The surface this antibody Fv covers combines a helix with neighbouring loops on a putative zinc ribbon domain-containing protein from unclassified Bacteroidota. Every structure and binding outcome described here comes from computer modelling, and none has been measured.

Target sequence: MEKQICQSCGITLTEENKGLNADKSQNEEYCHYCFNYGEFTEPKMTLDLQIKKLSEMAISNFNLSEDEALTMAKKTLPKLKRWQH

Starting Fv: VH: QVQLQETGGGLVQPGGSMKISCVTSGFKFDNSTMSWVRQSPGKGLEWVAEIETDEDGTTTYYAPSVKGRFTVSRDDSQNMVYLQMNNLRAEDTGIYYCAQGKLKFSAMDYWGQGTTVTVSS VL: DIVLTQTPLTLPVSPGQRATISCRASQSLSILKLIFLNWYQQKPGQPPKLLVHADTDLESGVPARFSGSGSGTDFTLTIHPVEPEDFATYYCQQNLFPPYTFGGGTKLEIK

A model of the two together, with the target as the first chain:
């Protein structure tokens, strides 16, 4: 099966970084940095803020221009389940 | 050019306190991140603390080994970053570096020469 | 916390040979296709020097004999050919999530 990514932040999901559901079972869609015990860890996070954060990380670490980083983030993050509304 | 210089290290007894400083030049503080990294022969490099400043304010982060005992702060008027270290333990002994990346979230391109903190009876 | 495990602890090599240094992360260091793994070199009496960021990107002035590679949780710094000035200690570091942890280091020694 294809490798899953966190439906909030885009990190690659592994057995070690999955978040927990309210019943303490592993969540198969979100990482533990974004989701734990059935709740988002940053419930006030918005898609715009997540785009800004990912864009800044991409510019800082991957020699992308501001336009390239925003384009990548705006193309990718809105497709994630958390942000589809 | 960015330059970083640590000062304030020395000998301190277990349970004591010490404040070390990092002066910066050629550095713009807006949207900046400054980190403290320490090094000892037994533990190598250890990220200790970080202070991040942007338009929304100042955020600090700490390694679990120092959380609750160490406080990072900054004084923008003097281009200074501080590390207040309380309740010092022998395992806090090491060389303390201040470090900065070129941009927020970057790897650390710029390092000071370090200041030595020795915690011993 | 993300734990970085470096192997070997000490790596004896002769000048002209290939050195391979490994770093294993306790969890993925990737967001989408972006990898948050850096390599530093440190010589005695000096602060660390950033060599590689983003897994594969050499810093300005770093010789092409250095290369970074890897994905997910397994990363490698390769030096080929090893030159006399390369004998130093090498650290990996992740900058994905705080605390931004370092590996334990690999000391490259003359054989």
């Amino acid at each position: 099966m294809e490798k899953q990514i966190c439906q909030s932040c885009g990190i690659t999901l592994t057995e070690e970084n999955k978040g927990l559901n309210a019943d303490k079972s592993q969540n198969e869609e979100y990482c533990h940095y974004c989701f734990n015990y059935g709740e988002f860890t940053e419930p006030k996070m918005t898609l715009d803020l997540q785009i800004k954060k990912l864009s800044e990380m991409a510019i800082s670490n991957f020699n992308l221009s501001e336009d390239e980083a925003l384009t990548m983030a705006k193309k990718t993050l809105p497709k994630l389940k958390r942000w589809q509304h | 050019q960015v330059q970083l210089q640590e000062t304030g290290g020395g000998l301190v007894q277990p349970g004591g306190s010490m404040k070390i400083s990092c002066v910066t030049s050629g550095f713009k503080f807006d949207n900046s991140t400054m980190s403290w990294v320490r090094q000892s022969p037994g533990k190598g490099l250890e990220w200790v603390a970080e202070i991040e400043t942007d338009e929304d304010g100042t955020t600090t982060y700490y390694a679990p080994s120092v959380k609750g005992r160490f406080t990072v702060s900054r004084d923008d008027s003097q281009n200074m970053v501080y590390l207040q270290m309380n309740n010092l333990r022998a395992e806090d002994t090491g060389i303390y570096y201040c470090a900065q990346g070129k941009l927020k979230f970057s790897a650390m391109d710029y390092w000071g020469q370090g200041t030595t903190v020795t915690v011993s009876s | 916390d993300i734990v970085l495990t470096q192997t070997p602890l000490t790596l004896p090599v002769s000048p002209g040979q290939r050195a391979t240094i490994s770093c294993r992360a306790s969890q993925s260091l990737s967001i989408l296709k972006l990898i948050f793994l850096n390599w530093y070199q440190q010589k005695p009496g000096q602060p660390p020097k950033l060599l590689v960021h983003a897994d594969t990107d050499l810093e300005s002035g770093v010789p092409a004999r250095f290369s970074g590679s890897g994905s997910g949780t397994d990363f490698t710094l390769t030096i080929h050919p090893v030159e006399p000035e390369d004998f130093a200690t090498y650290y990996c570091q992740q900058n994905l999530f705080p605390p931004y942890t370092f590996g334990g280091g690999t000391k490259l020694e003359i054989k």

Binder residues are labelled HC (heavy chain) or LC (light chain), and unlabelled residues belong to the target. Numbering runs sequentially along each chain and follows no antibody scheme.

At the start, CDR-H3 lies against the target helix from E56 to N61. CDR-L1 reaches from the G10–T12 loop across to that helix and F62, while CDR-L3 meets I11, Y33 and N61. Each variant is built on, and compared with, the best design so far, called the reference.

## Variant 1: HC K104H

HC K104, in CDR-H3, hydrogen-bonds to S60 through its backbone. The HC K104H change is predicted to hurt binding, and the starting design remains the reference. The variant has no reliably modelled position on the target. Histidine is shorter than lysine and mostly uncharged, so it may be a poorer neighbour for the acidic E56.

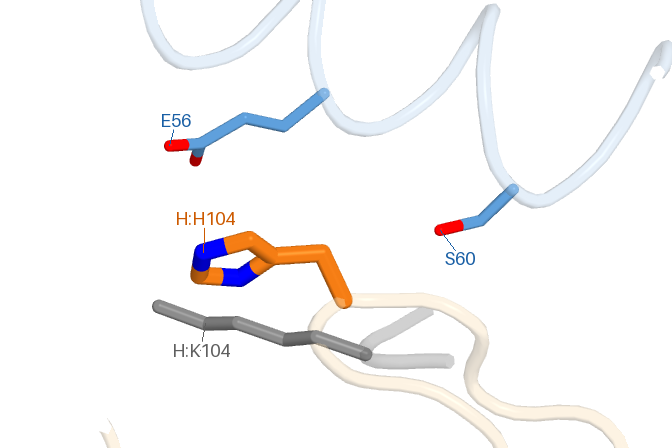
HC K104H near target E56 and S60, with the old side chain in gray, the new one in orange and target residues in blue. Dashes in these pictures mark polar contacts in a single prediction; the text goes by what most predictions agree on, which may be fewer bonds.

## Variant 2: HC K104R/LC I31L

Arginine replaces the same lysine, and leucine replaces LC I31, a CDR-L1 residue resting on G10, I11 and L54. Predicted affinity for HC K104R/LC I31L is improved, and both mutations enter the reference.

HC R104 keeps the backbone bond and forms a salt bridge with E56, although it also approaches the like charge of K52. LC L31 adds M57 to the earlier contacts. Charge pairing and fuller hydrophobic packing could each contribute, and this variant cannot separate them.

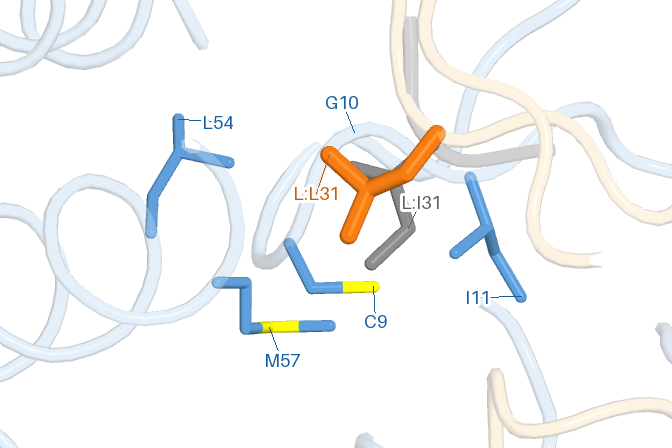
LC I31L with target C9, G10, I11, L54 and M57.

## Variant 3: HC A107P

HC A107, in CDR-H3, only grazes N61. HC A107P yields a binder predicted to grip the target more firmly than the reference, and it is carried forward. Proline grazes N61 too, so the contacts do not explain the gain. Its ring may hold the loop in a shape suited to the helix.

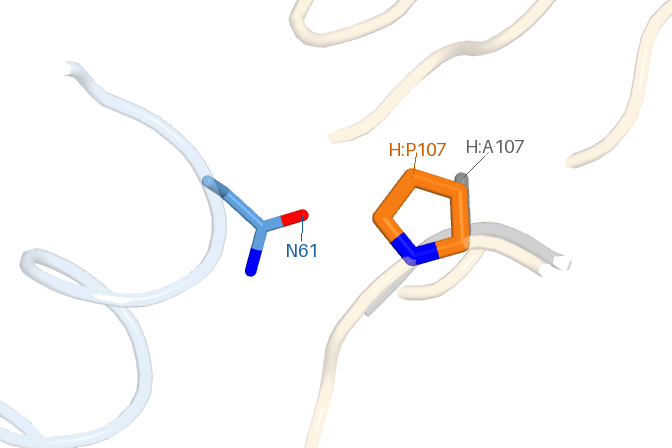
HC A107P beside target N61.

## Variant 4: HC F105L/P107H

HC F105, in CDR-H3, lies across K53, E56 and M57 and bonds to N61 through its backbone, while HC P107 skims N61. The HC F105L/P107H variant is expected to bind far less avidly than the reference and is dropped. Its placement on the target is uncertain. Losing the aromatic face, the proline's rigidity or both could be responsible.

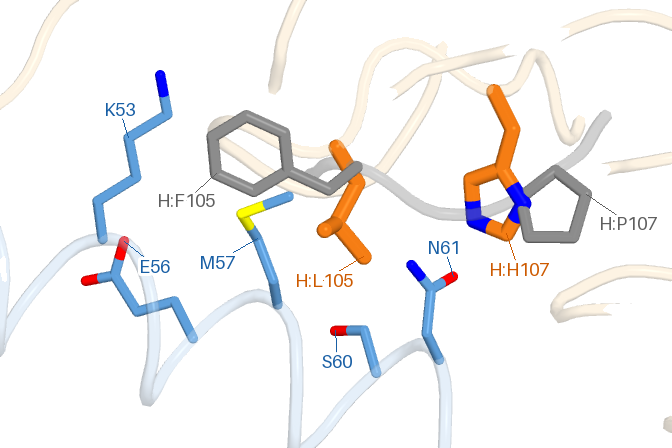
HC F105L/P107H with target K53, E56, M57, S60 and N61.

## Variant 5: HC S106N/LC S30D

HC S106, in CDR-H3, brushes S60 and N61. LC S30, in CDR-L1, shares a backbone-to-backbone hydrogen bond with T12. With HC S106N/LC S30D in place, predicted binding is much weaker, and neither mutation is kept.

The contacts do not account for this. HC N106 touches and hydrogen-bonds to S60, and LC D30 retains the T12 bond while adding a salt bridge to K3. Polar groups must shed water to pair up, so these additions may cost more than they return.

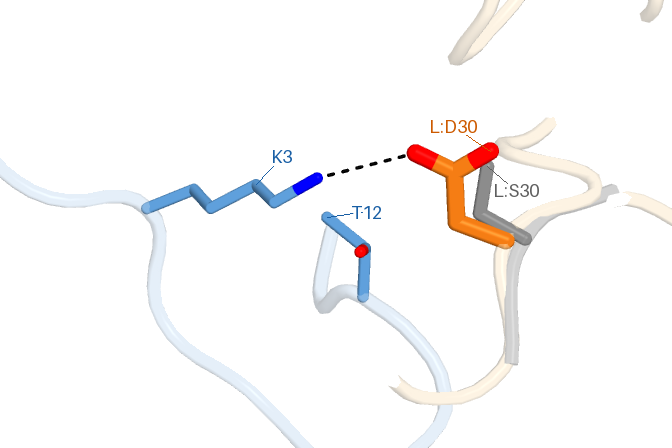
LC S30D with target K3 and T12.

## Variant 6: HC F105Y

This mutation adds a hydroxyl to the ring covering K53, E56 and M57. The HC F105Y change is predicted to be neutral for binding, so phenylalanine stays. Tyrosine preserves the packing and the backbone bond to N61, and HC S106 gains a hydrogen bond to the S60 backbone. The site appears to accommodate the hydroxyl without benefiting from it.

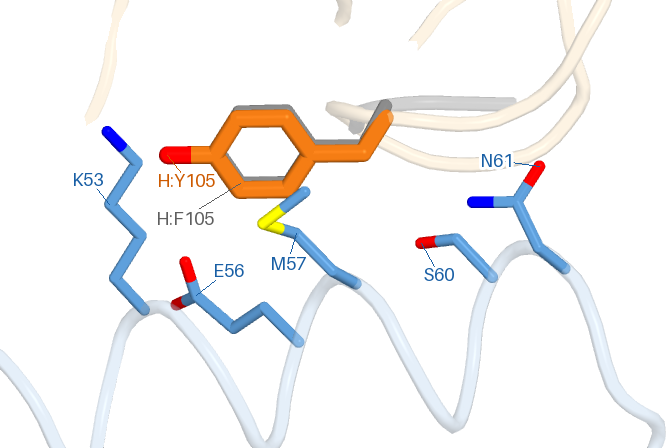
HC F105Y with target K53, E56, M57, S60 and N61.

## Variant 7: LC S30N

Asparagine replaces the serine whose backbone pairs with T12. Computed affinity for LC S30N is essentially unaltered, and the reference stands. The T12 bond persists, as one might expect of a contact that does not use the side chain. Elsewhere, HC E55 gains a salt bridge with K52, without evident net benefit.

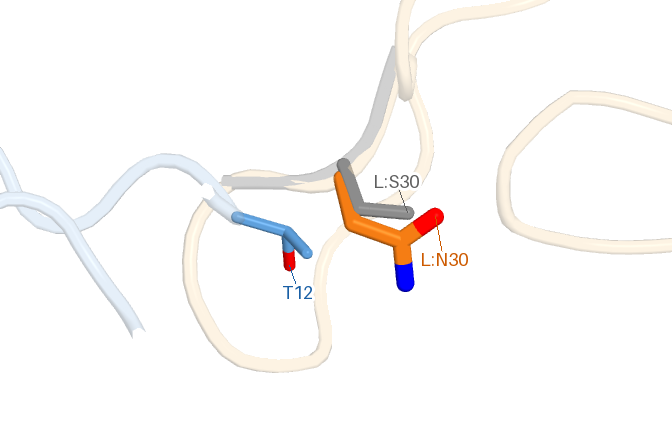
LC S30N beside target T12.

## Variant 8: HC L103I/LC L34Q

HC L103, in CDR-H3, leans on S60, and LC L34, in CDR-L1, rests against A58 and F62. HC L103I/LC L34Q yields a binder predicted to hold the target far less firmly, and it is set aside.

HC I103 reaches both I59 and S60, but LC Q34 retains only F62. The HC R104 bond to S60 disappears, as do CDR-L1 contacts with G10 and T12. HC D54 and HC D56 pair with K52, though the former also nears the like-charged E56. A polar amide on a hydrophobic patch is a plausible cause, but the branched isoleucine could also disturb CDR-H3.

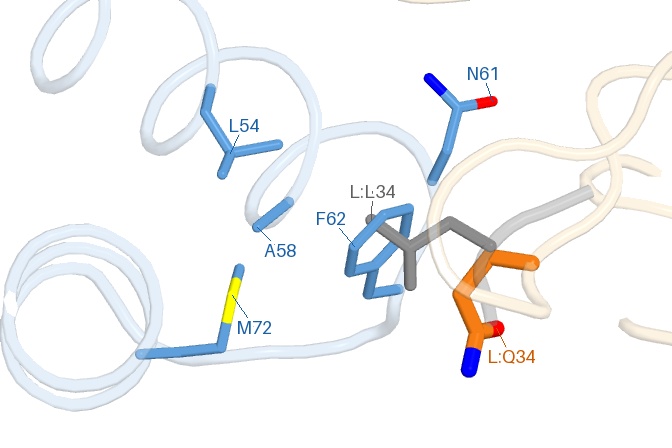
LC L34Q with target L54, A58, N61, F62 and M72.

## Variant 9: HC R104Y

HC R104 pairs with E56 and bonds to S60 through its backbone. The HC R104Y variant is expected to bind much less avidly, so arginine stays. No dependable binding arrangement emerges. Tyrosine cannot form the salt bridge, and like histidine it puts a ring where a long, flexible cation seems to fit better.

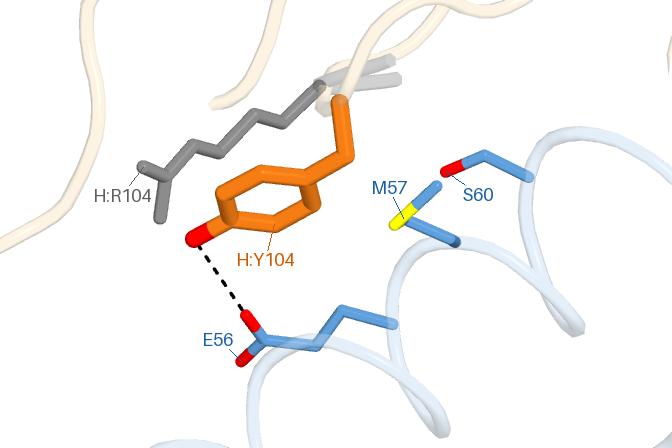
HC R104Y with target E56, M57 and S60.

## Variant 10: LC S28G

LC S28, in CDR-L1, sits against T12. With LC S28G in place, modelled binding is far weaker, and the serine is retained. Glycine gives up that contact and only skims T14. The penalty is large for so small a side chain, suggesting that glycine also loosens the loop that pairs with the target's backbone.

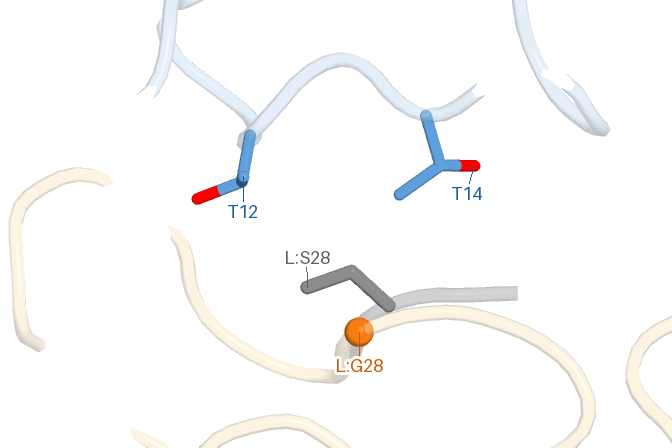
LC S28G with target T12 and T14.

## Variant 11: HC F105M/LC L31Y

HC F105 covers K53, E56 and M57, while LC L31 nestles among G10, I11, L54 and M57. The HC F105M/LC L31Y change is predicted to be about neutral and is not adopted.

The binder shifts on the target. HC M105 keeps only the backbone bond to N61, while LC Y31 exchanges M57 for contact with C9, including a hydrogen bond to its backbone. HC R104 loses its bonds to E56 and S60, and LC Q27 its bond to Y33. HC E55 pairs with K52 while nearing the like-charged E56, and HC D56 pairs with K53. Gains and losses seem to cancel, so neither mutation can be called harmless alone.

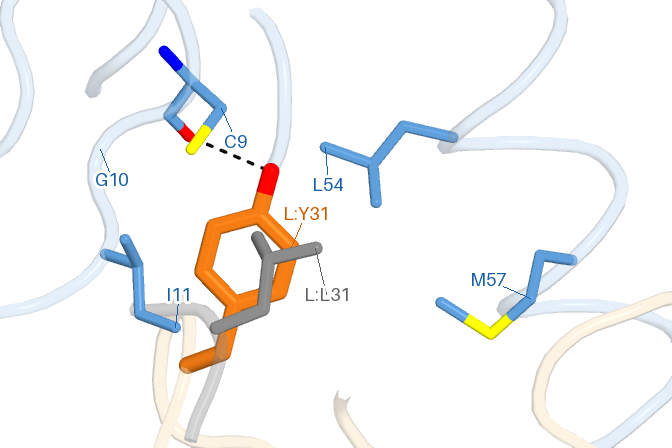
LC L31Y with target C9, G10, I11, L54 and M57.

## Variant 12: HC R104K/LC I35N

Lysine returns in place of the arginine that bridges to E56, and asparagine replaces LC I35, a CDR-L1 residue at the fringe of F62. Predicted affinity for HC R104K/LC I35N is compromised, and the reference is unchanged.

HC K104 keeps the S60 bond but lacks the salt bridge, and LC N35 remains marginal. LC L31 loses M57, while HC D56 pairs with K52. The result fits a preference for arginine opposite E56, though the LC mutation may share responsibility.

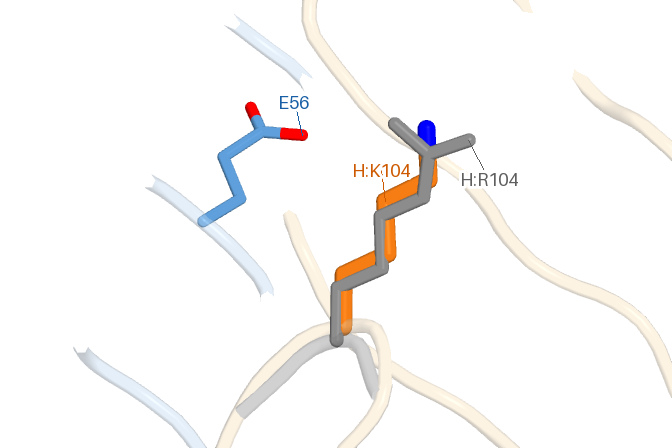
HC R104K beside target E56.

## Variant 13: HC R104H/LC I35M

The same sites, facing E56 and bordering F62, now receive histidine and methionine. HC R104H/LC I35M yields a binder with a much weaker predicted grip, and it is discarded. The modelled complex is too uncertain to assign contacts. Histidine alone is unfavorable in variant 1, which makes it the likelier cause, but the effect of methionine is unresolved.

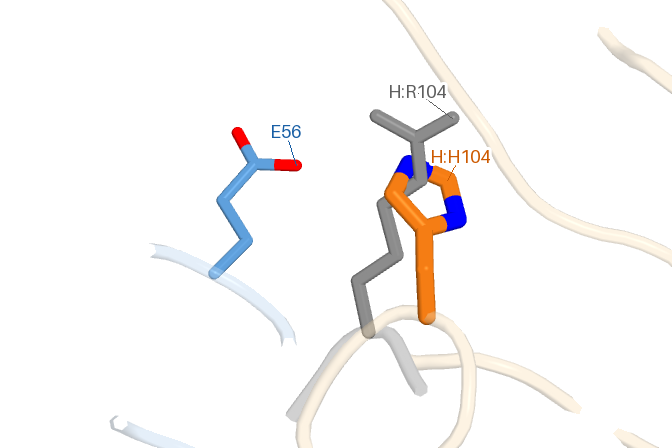
HC R104H beside target E56.

## Variant 14: HC F105H

Histidine replaces the phenyl ring spanning K53, E56 and M57. The HC F105H variant is expected to bind less avidly than the reference and is not kept.

The smaller, more polar ring holds on to M57 alone, although the backbone bond to N61 survives. HC L103 and HC R104 lose their hold on S60, and LC L31 loses L54. HC K102 now meets S60 and HC D56 pairs with K52, but HC D54 approaches the like-charged E56. Poorer coverage of the helix probably unsettles the surrounding contacts.

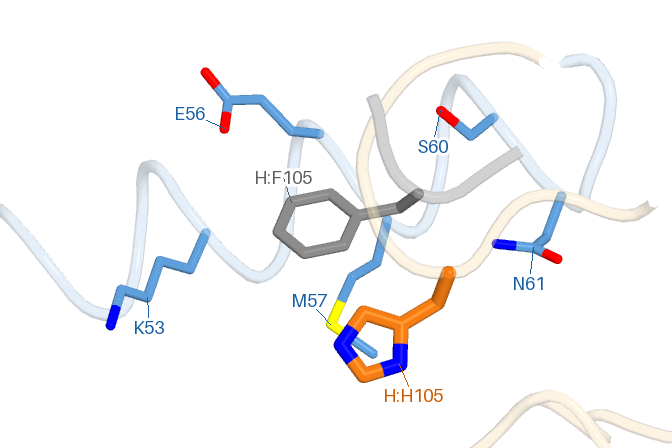
HC F105H with target K53, E56, M57, S60 and N61.

## Variant 15: LC K33N/F97M

LC K33, in CDR-L1, has no lasting target contact, and LC F97, in CDR-L3, lies against I11 and Y33. With LC K33N/F97M in place, predicted binding is stronger, and both mutations join the reference.

LC N33 likewise makes no stable contact, LC M97 keeps the same partners, and LC L31 loses L54, so the contacts leave the gain unexplained. Flexible methionine may fit more comfortably, or removing a positive charge may help near a lysine-rich target.

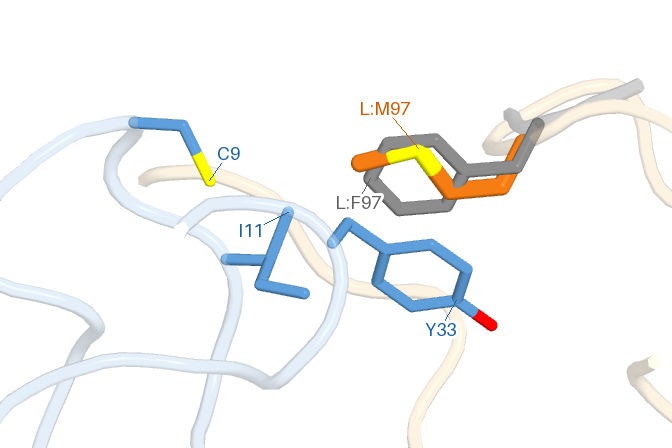
LC F97M with target C9, I11 and Y33.

## Variant 16: LC H53A

LC H53 is a framework residue that rests on N61 and hydrogen-bonds to its backbone. The LC H53A change is predicted to hurt binding, so histidine stays. Alanine makes no sustained target contact, and the loss of both packing and hydrogen bonding is the likely reason.

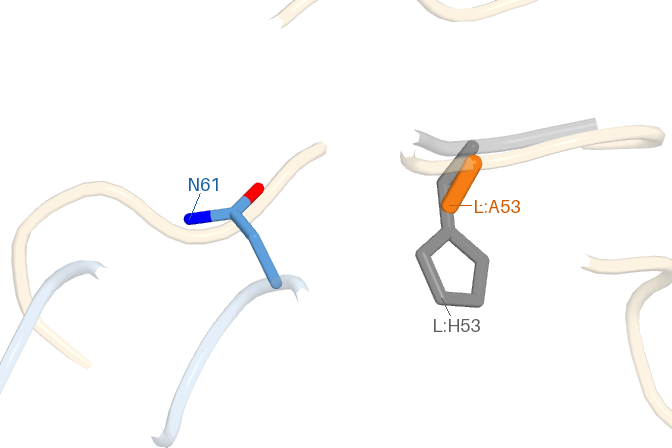
LC H53A beside target N61.

## Variant 17: HC F105Y/LC D57S

Tyrosine again replaces the ring over K53, E56 and M57, now alongside a mutation of LC D57, a CDR-L2 residue that brushes N61 and N63. Computed affinity for HC F105Y/LC D57S is about the same, and neither is adopted. Tyrosine reproduces the phenylalanine contacts, while LC S57 has no consistent partner. The aspartate's glancing contacts appear to contribute little.

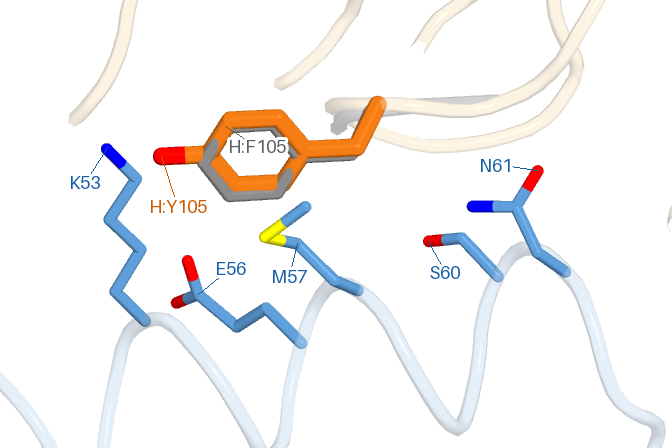
HC F105Y, from the double mutant, with target K53, E56, M57, S60 and N61.

## Variant 18: HC F105Y

The same ring over K53, E56 and M57 is now mutated alone in the current reference. HC F105Y yields a binder predicted to grip just as firmly, and phenylalanine remains. Tyrosine keeps E56, M57 and the N61 bond but loses K53, while HC S106 bonds to the S60 backbone. The two aromatic residues again seem interchangeable.

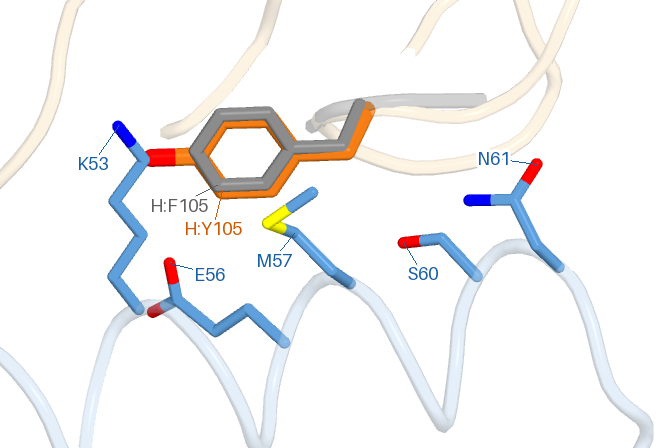
HC F105Y with target K53, E56, M57, S60 and N61.

## The resulting design

The best design overall is variant 15, which carries HC K104R/A107P and LC I31L/K33N/F97M. It is predicted to bind far better than the starting Fv, and its interface is modelled with confidence.

Final Fv: VH: QVQLQETGGGLVQPGGSMKISCVTSGFKFDNSTMSWVRQSPGKGLEWVAEIETDEDGTTTYYAPSVKGRFTVSRDDSQNMVYLQMNNLRAEDTGIYYCAQGKLRFSPMDYWGQGTTVTVSS VL: DIVLTQTPLTLPVSPGQRATISCRASQSLSLLNLIFLNWYQQKPGQPPKLLVHADTDLESGVPARFSGSGSGTDFTLTIHPVEPEDFATYYCQQNLMPPYTFGGGTKLEIK

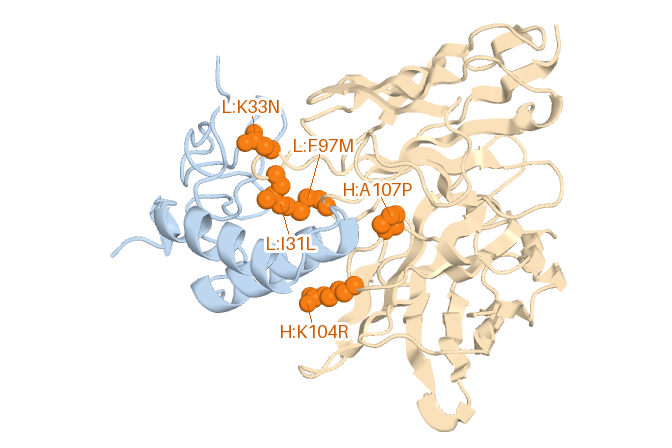
The final complex, with the target in pale blue, the binder in pale orange and side chains that differ from the start as orange spheres.

## What the predictions favor

Along the helix, the predictions favor arginine at HC 104 opposite E56, phenylalanine or tyrosine at HC 105 over M57, and proline at HC 107. N61 is a hub, hydrogen-bonded by the HC 105 backbone, LC N95 and the framework residue LC H53, whose side chain is worth keeping. Nearby, HC E55 and HC D56 pair with K52, although such bridges also appear in variants predicted to bind less well.

On the light chain, the favored design pairs the backbones of LC 30 and LC 32 with T12 and G10, with serine at LC 28 and either serine or asparagine at LC 30. Hydrophobic side chains cover the rest: LC L31, L96 and M97 around I11, and LC L34 and F36 on F62. LC L31, N33 and M97 are supported only as parts of double mutations.

The predictions disfavor histidine or tyrosine at HC 104, histidine at HC 105, glycine at LC 28 and alanine at LC 53. The combinations HC F105L/P107H, HC S106N/LC S30D and HC L103I/LC L34Q are also best avoided. Overall, they favor preserving the backbone bonds and hydrophobic cover over simply adding polar contacts.